Q: The target is a transporter associated domain-containing protein from Mycobacteriaceae, possibly just one domain of it, and the binder is a nanobody.

Target sequence: LARISAITASPSSVEGTTGTGWRVSGLLRIDEVAAATGFRAPEGPYETIGGLVLREIGHIPAAGETVKLPALDPDGLLDPVLRWQARVIRMDGRRIDVLELTEIDAHAEAPGGRR

Starting nanobody: EVQLQASGGGLVQAGGSLRLSCAASRSIDRFALVGWYRQAPGKQRELVASISSEDKTYYPDSVKGRFAISRDNAENTVYLQMNSLKPEDTAVYYCNTIGWNFREFWGQGTQVTVSS

This is the structural model for those sequences.
Amino acid sequence: LARISAITASPSSVEGTTGTGWRVSGLLRIDEVAAATGFRAPEGPYETIGGLVLREIGHIPAAGETVKLPALDPDGLLDPVLRWQARVIRMDGRRIDVLELTEIDAHAEAPGGRR
Amino acid sequence: EVQLQASGGGLVQAGGSLRLSCAASRSIDRFALVGWYRQAPGKQRELVASISSEDKTYYPDSVKGRFAISRDNAENTVYLQMNSLKPEDTAVYYCNTIGWNFREFWGQGTQVTVSS
């Protein structure tokens, strides 16, 4: 069994993001994701990015669902803000297999009208 | 291994209420999600409520507004308050936990029967 451990940066098509998305295995550890993408999650009981997504979305998702993720302030002075988004790309049964992570552009957060 | 004990099922008339309990053998804040599912005869098991360690809740449209999930970490128990019950809510109800490593544990079912 090959765990997808690769992190692949790709252009994001999601309006309101910084234009770069990373496809990551849901099994990657939070520190591995941080090193590769710059996403820094708050401390918590989750060890993997998939676990953090489950915590934030509150249910077993379907492919295509999205959720905003809390991210630590780069300077560490402010409370976490919802500056990142995860999209579920693929499920393996009830586990999150592949996610797409994108950083949300602070100036371009669109209200409810995106597709 | 985690053991889950579901209870509180029974027979109730339409429009009535029941409260289900799911007691866990370990602290429930160790889990990413705790949920209630139901399965009617001949149908697939379906989610009816879930709650995360951050109290993020989710309900499908079929029960939203009628069911409420909650948890009591001190008692290691998750509850499902079911109000305005309908005959189509008749099913065996199961609780489930999903750990941070995606390991799942399922409880024994408790029968809920809603008479018209």

Where do they meet?

A: The site spans the target's helical G50, G51, L54, R55 and E56, strand residue R95, and loop residues including P45, Y46, G58, H59, I60 and R94. The nanobody brings A32 and L33 from CDR1, a largely polar CDR2, framework Y37, and I98, W100, F102 and E104 from CDR3. Numbering is sequential along each chain, not an antibody scheme, and mutations always refer to the binder. Every structure and outcome here is computed rather than measured.

Q: What does S53F/E104D do?

A: It ranks better than the start and becomes the running best. In CDR2, position 53 trades a hydrogen bond to target R55 for ring packing on target P45. In CDR3, the shorter D104 keeps the salt bridge to target R94, which binder W106 now touches too. Either mutation could be responsible.

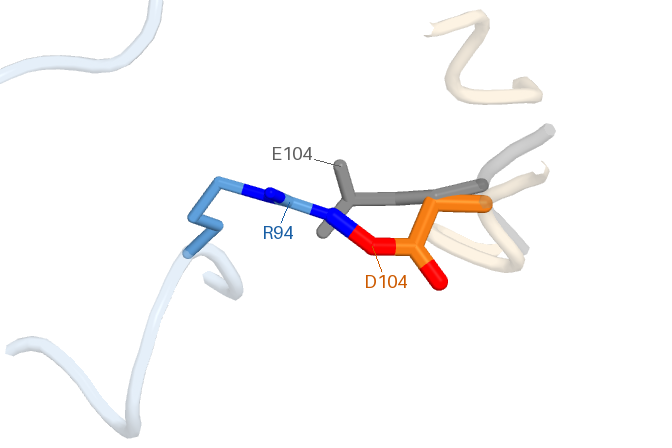
E104D is shown beside target R94, with the old side chain gray, the new one orange and target residues blue. Throughout, dashed lines are the polar contacts of just the one model drawn; the text counts only contacts that most of the models share.

Q: What about L33K/F102I?

A: It scores far below the running best, with no reliable placement on the target. Binder L33 lies against target L54, G58, H59 and I60, and F102 against target G50, L54, R95 and I96. A charged lysine and a smaller, branched isoleucine plausibly suit these largely nonpolar contacts poorly.

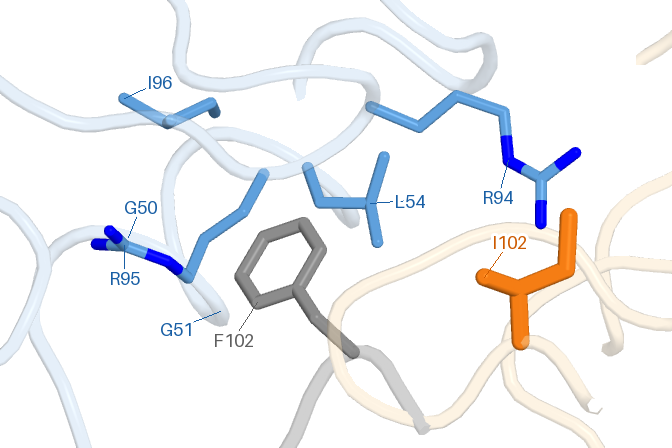
F102I is overlaid on the earlier pose near target G50, L54, R95 and I96.

Q: And L33P/D104L?

A: This is predicted to be strongly deleterious, and the binding mode becomes uncertain. Proline lacks leucine's reach toward target L54 and I60 and constrains the CDR1 backbone, while leucine at 104 cannot pair with target R94. Both are possible causes.

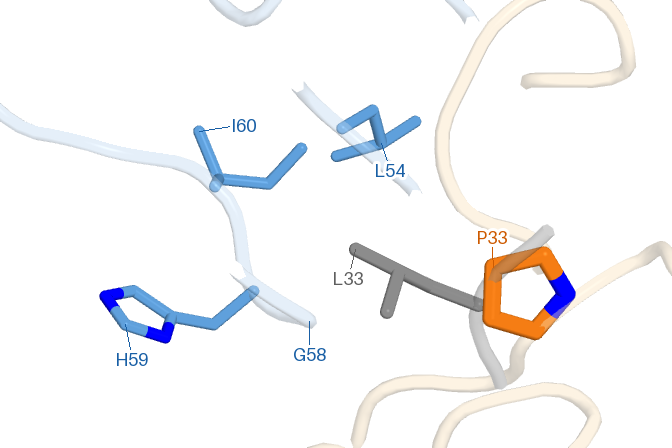
L33P is overlaid on the earlier pose near target L54, G58, H59 and I60.

Q: How does F53D/Y58L fare?

A: It is predicted to boost binding and becomes the running best. Binder position 53 leaves target P45 and forms a salt bridge with target R55, while L58, also in CDR2, touches target H59 as tyrosine did. The new charge pair is an appealing explanation, though it is not isolated. Binder E54 also now sits near the like-charged target E56.

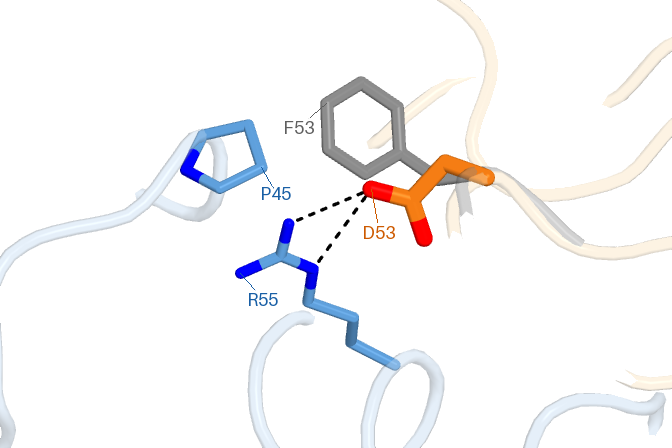
F53D is shown with target P45 and R55.

Q: What happens with E54I/K56R in CDR2?

A: The variant ranks worse. Isoleucine removes the like-charge pairing but only grazes target R55, and binder D53 loses its packing there. Binder R56 gains a salt bridge to target E56 but gives up lysine's contact with target G58. Better charge matching apparently does not make up for looser packing.

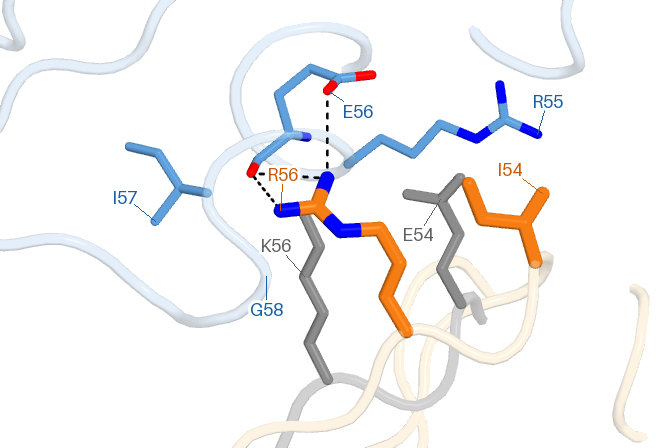
K56R and E54I are shown with target R55, E56, I57 and G58.

Q: And D53E/N96H?

A: It falls far below the running best, without a dependable pose. Glutamate keeps the charge facing target R55 but adds length, and histidine replaces a CDR3 asparagine that hydrogen-bonds to target R94. Either might upset the geometry of a polar contact.

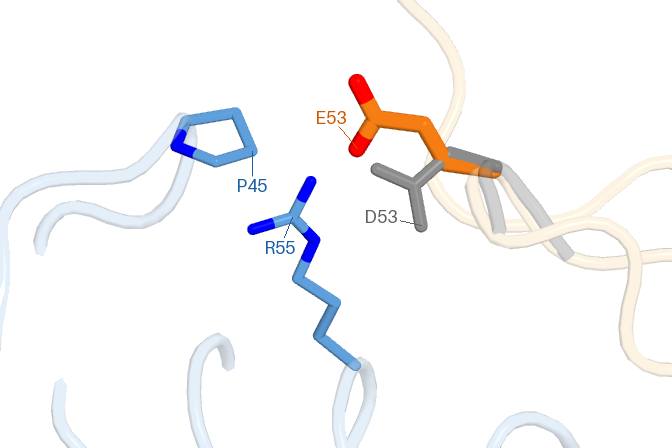
D53E is overlaid on the earlier pose near target P45 and R55.

Q: What does D53Q/F102W give?

A: It is predicted to diminish binding. Neutral Q53 loses the salt bridge to target R55 and merely brushes target P45. W102 retains packing on target G50, L54, R95 and I96 but not G51, so a larger ring seems to fit, with no sign of an advantage.

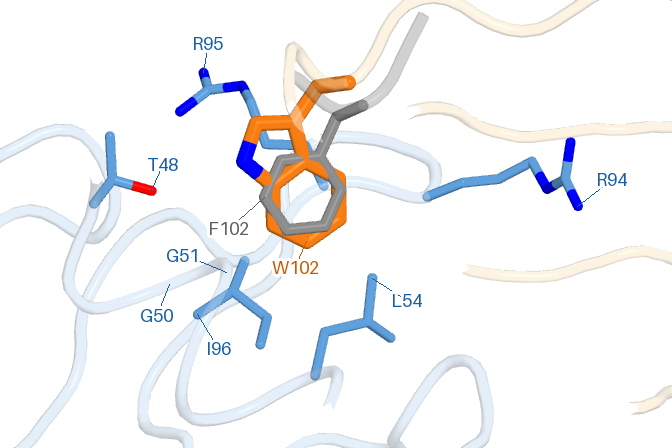
F102W is shown among target G50, G51, L54, R95 and I96.

Q: How about S50A/W100D?

A: It ranks far worse, and no convincing complex emerges. Binder S50, in CDR2, only skims target H59 in the running best, whereas W100 spreads over target P45, Y46, G51 and R55. Swapping that broad ring for a small acid is the likelier problem, even with an arginine nearby.

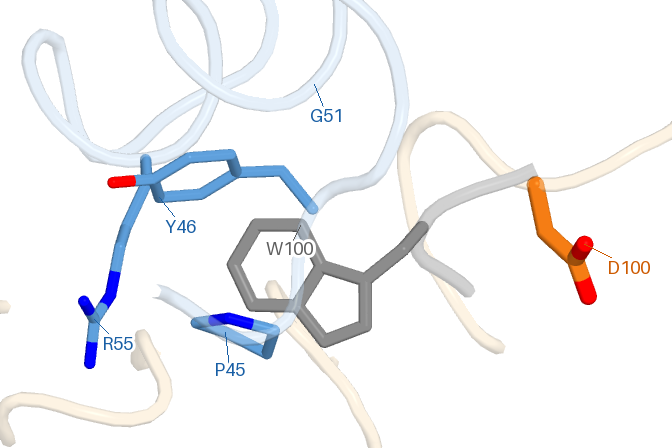
W100D is overlaid on the earlier pose near target P45, Y46, G51 and R55.

Q: And S52K/I98R?

A: The pair is predicted to be highly deleterious, leaving the pose unresolved. The small CDR2 serine sits against target G58, and binder I98 makes a hydrophobic contact with target I60. Long cations may crowd both spots and be repelled by the site's arginines.

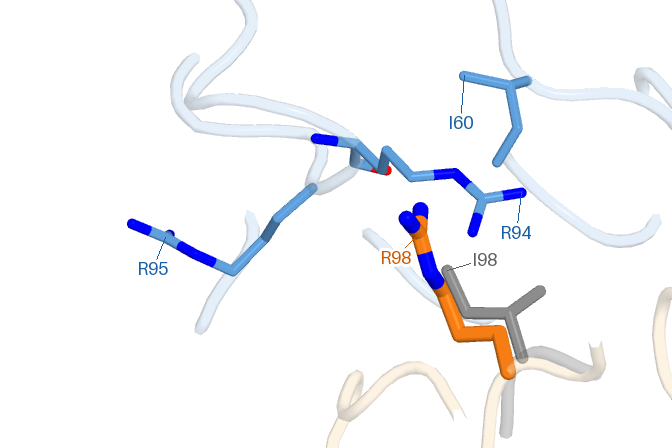
I98R is overlaid on the earlier pose near target I60, R94 and R95.

Q: What about A32V/W100L?

A: It scores far below the running best and has no trustworthy pose. Both positions stay hydrophobic, but valine adds bulk where binder A32 meets target L54, and leucine lacks the flat face that W100 lays over target P45, Y46 and G51. Shape probably matters as well as hydrophobicity.

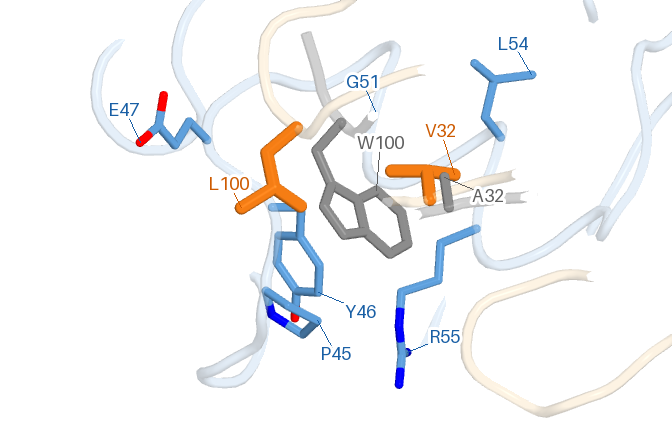
W100L and A32V are shown with target P45, Y46, G51, L54 and R55.

Q: How does W100F/F102S do?

A: It is predicted to diminish binding sharply. F100 still reaches target P45, Y46 and R55 but misses G51, and S102 keeps only target R95. Binder A32 also loses target L54, and L33 loses target I60. Gains elsewhere, including binder I98 on target L54, do not seem to replace the coverage of the helix.

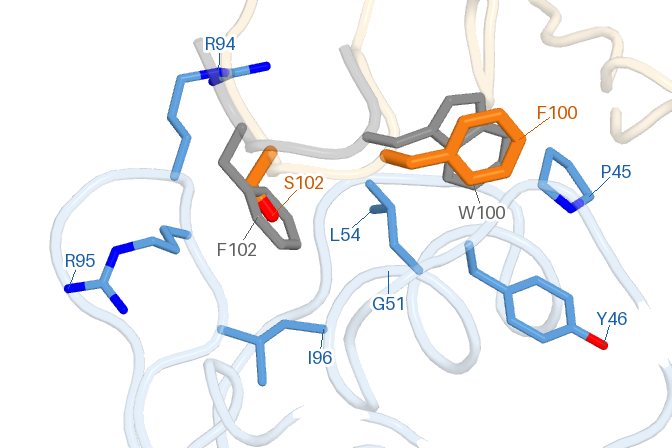
W100F and F102S are shown with target P45, Y46, G51, L54 and R95.

Q: And A32M/N96Y?

A: This ranks far worse. M32 still touches target L54, and binder Y96 both hydrogen-bonds to and packs on target R94. However, framework Y37 loses its hydrogen bond to that arginine, and binder F102 loses target I96. The larger side chains may displace their neighbors, though the contacts only partly explain so large a drop.

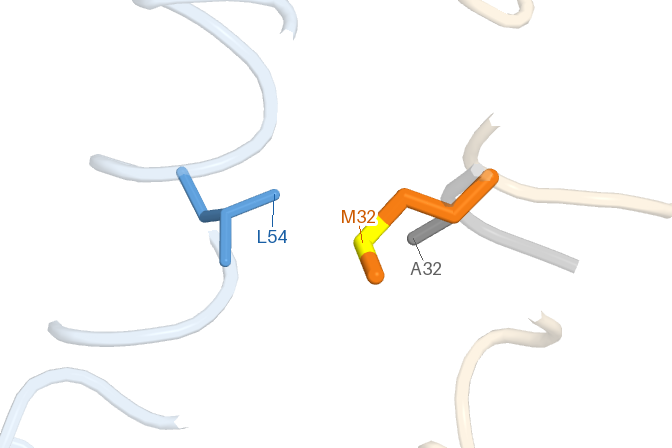
A32M is shown against target L54.

Q: What is the outcome for K56I/I98D?

A: It is predicted to be strongly deleterious, with no settled placement. Isoleucine replaces a binder lysine that hydrogen-bonds to the backbone of target E56 and touches target G58. Aspartate puts a charge against the hydrophobic target I60. As with arginine at 98, that looks mismatched, but each comes with another mutation.

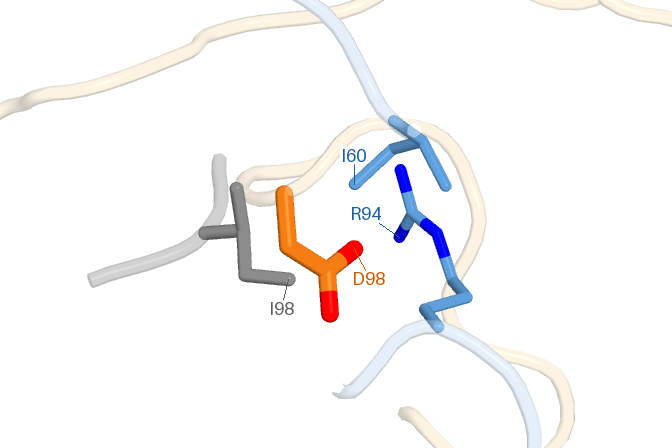
I98D is overlaid on the earlier pose near target I60 and R94.

Q: What about D53S/L58Y, which restores two starting residues?

A: It scores far below the running best. Binder S53 hardly reaches target R55, so the salt bridge is gone. Y58 packs on target H59 as leucine does, and binder S50 regains a hydrogen bond to the backbone of target G58. The lost charge pair is the more obvious suspect.

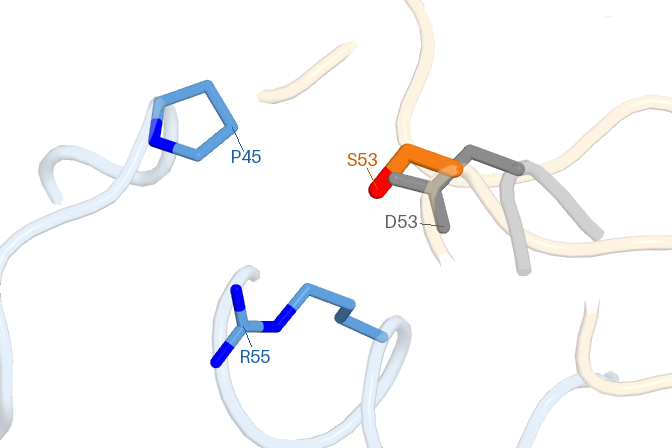
D53S is shown with target P45 and R55.

Q: And S50L/F102T?

A: It ranks far worse, and the pose is unreliable. Leucine adds bulk at binder position 50, near target H59. Threonine is small and polar, and probably cannot cover target G50, G51 and L54 as phenylalanine does.

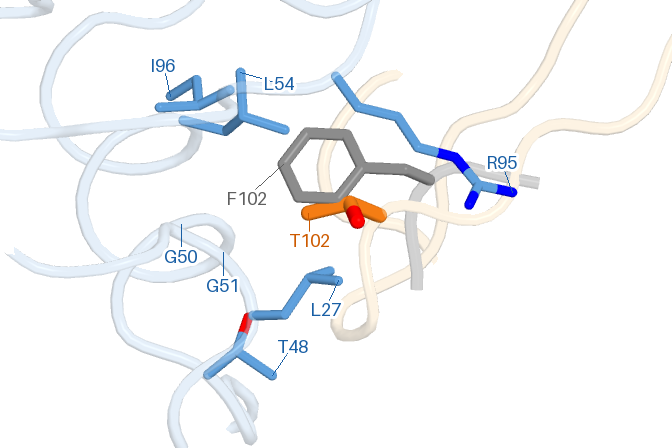
F102T is shown with target L27, G50, G51, L54 and R95.

Q: How does E54I/L58Y fare?

A: It is predicted to be beneficial and becomes the running best. Binder I54 packs on target R55 without placing an acid near target E56, and Y58 stays on target H59. Binder S50 and S52 gain hydrogen bonds to the backbones of target G58 and R55, respectively. Both mutations appear in earlier, lower-ranked variants, so context seems to matter: here binder D53 and K56 are both retained.

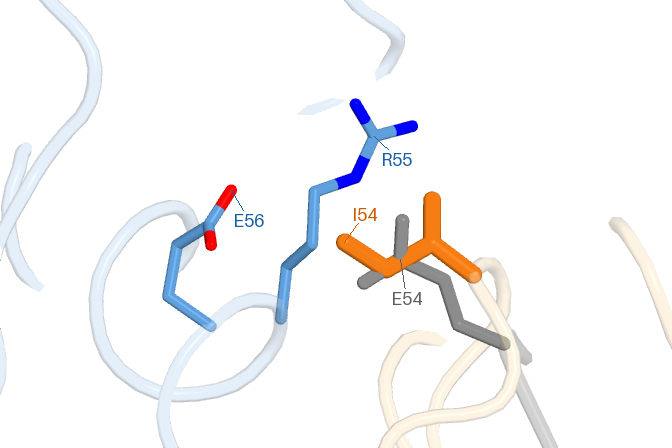
E54I is shown with target R55 and E56.

Q: What does D53S/I54L do?

A: It is predicted to diminish binding greatly. The binder's new leucine packs on target R55 as isoleucine does, but S53 offers that arginine a hydrogen bond in place of a salt bridge. Packing of binder S50 on target H59 and binder K56 on target E56 also disappears. The result again suggests that aspartate's charge matters.

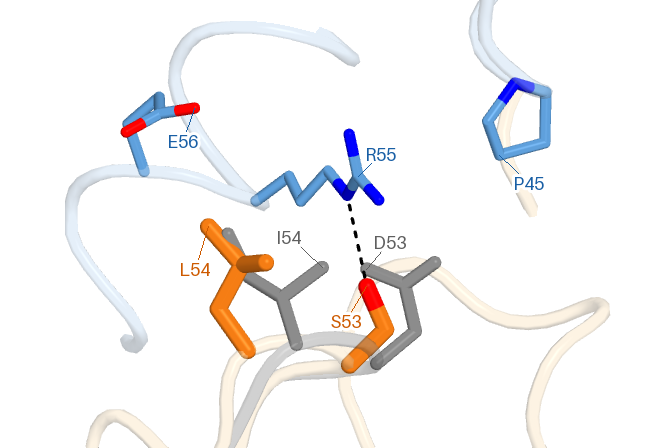
I54L and D53S are shown with target P45, R55 and E56.

Q: And I51V/D53G?

A: It lands far below the running best. Binder position 51, in CDR2, only grazes target G58 with either side chain, while G53 makes no lasting contact. Losing the salt bridge to target R55 is the likelier cause, and glycine may loosen the loop too.

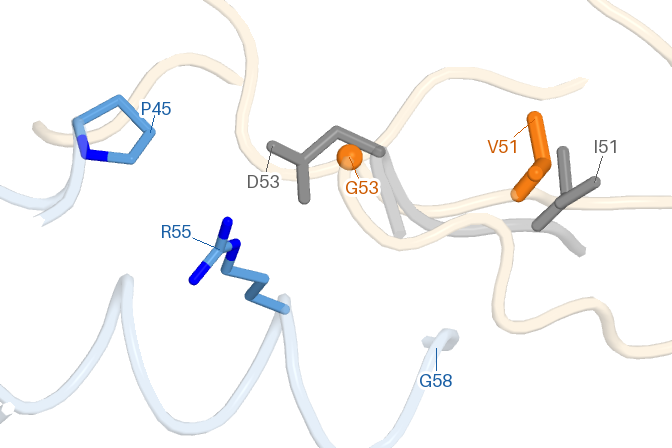
D53G and I51V are shown with target P45, R55 and G58.

Q: What about S50T/F102L?

A: It ranks far worse. Binder T50 keeps serine's hydrogen bond to target G58 and its packing on H59. L102 retains only target R95, losing L27, G50, G51 and L54. This points to the aromatic ring, since even a hydrophobic substitute leaves that surface uncovered.

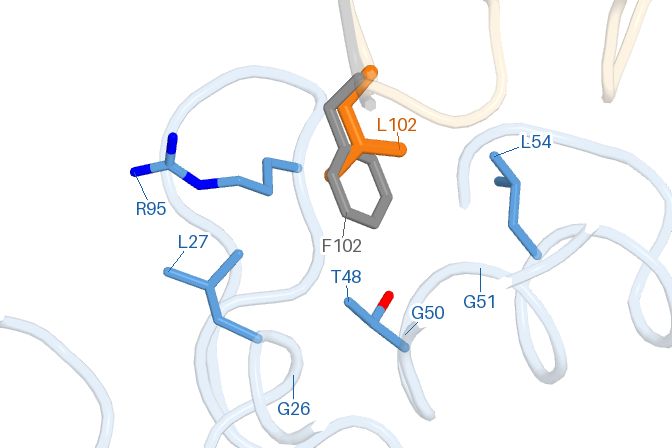
F102L is shown with target L27, G50, G51, L54 and R95.

Q: Which design is best overall?

A: The one reached with E54I/L58Y, which differs from the start by S53D/E54I/E104D. It ranks far better than the start and has a confidently predicted interface, though whether it really binds is unknown.

Final nanobody: EVQLQASGGGLVQAGGSLRLSCAASRSIDRFALVGWYRQAPGKQRELVASISDIDKTYYPDSVKGRFAISRDNAENTVYLQMNSLKPEDTAVYYCNTIGWNFRDFWGQGTQVTVSS

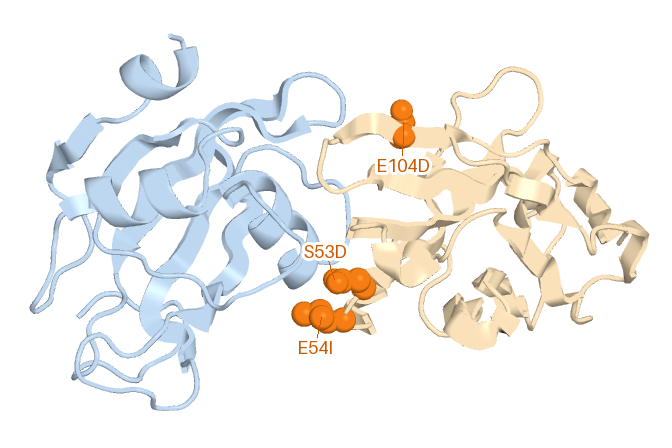
The whole final complex is shown with the target pale blue, the binder pale orange and side chains that differ from the start as orange spheres.

Q: What does this target want from a binder?

A: The predictions favor large aromatics in CDR3: W100 over target P45, Y46, G51 and R55, and F102 over target L27, G50, G51, L54 and R95. The helix's glycines have no side chains, which probably lets flat rings lie close. Beside them, the favored designs keep a small A32 on target L54, and hydrophobic L33 and I98 on target I60.

The target's arginines are paired with acids: binder D53 with R55, and binder D104 with R94, which also hydrogen-bonds to binder Y37 and N96. In CDR2, the predictions favor small S50 and S52 against the target backbone, nonpolar I54 on target R55, K56 facing target E56, and Y58 on target H59.

They argue against shrinking either CDR3 aromatic, putting charge at binder 33 or 98, adding bulk at 32, 52 or 96, or giving up D53 once it is in place. Because every variant changes two positions, these preferences are inferences, best supported at 53, 100 and 102, where the pattern recurs.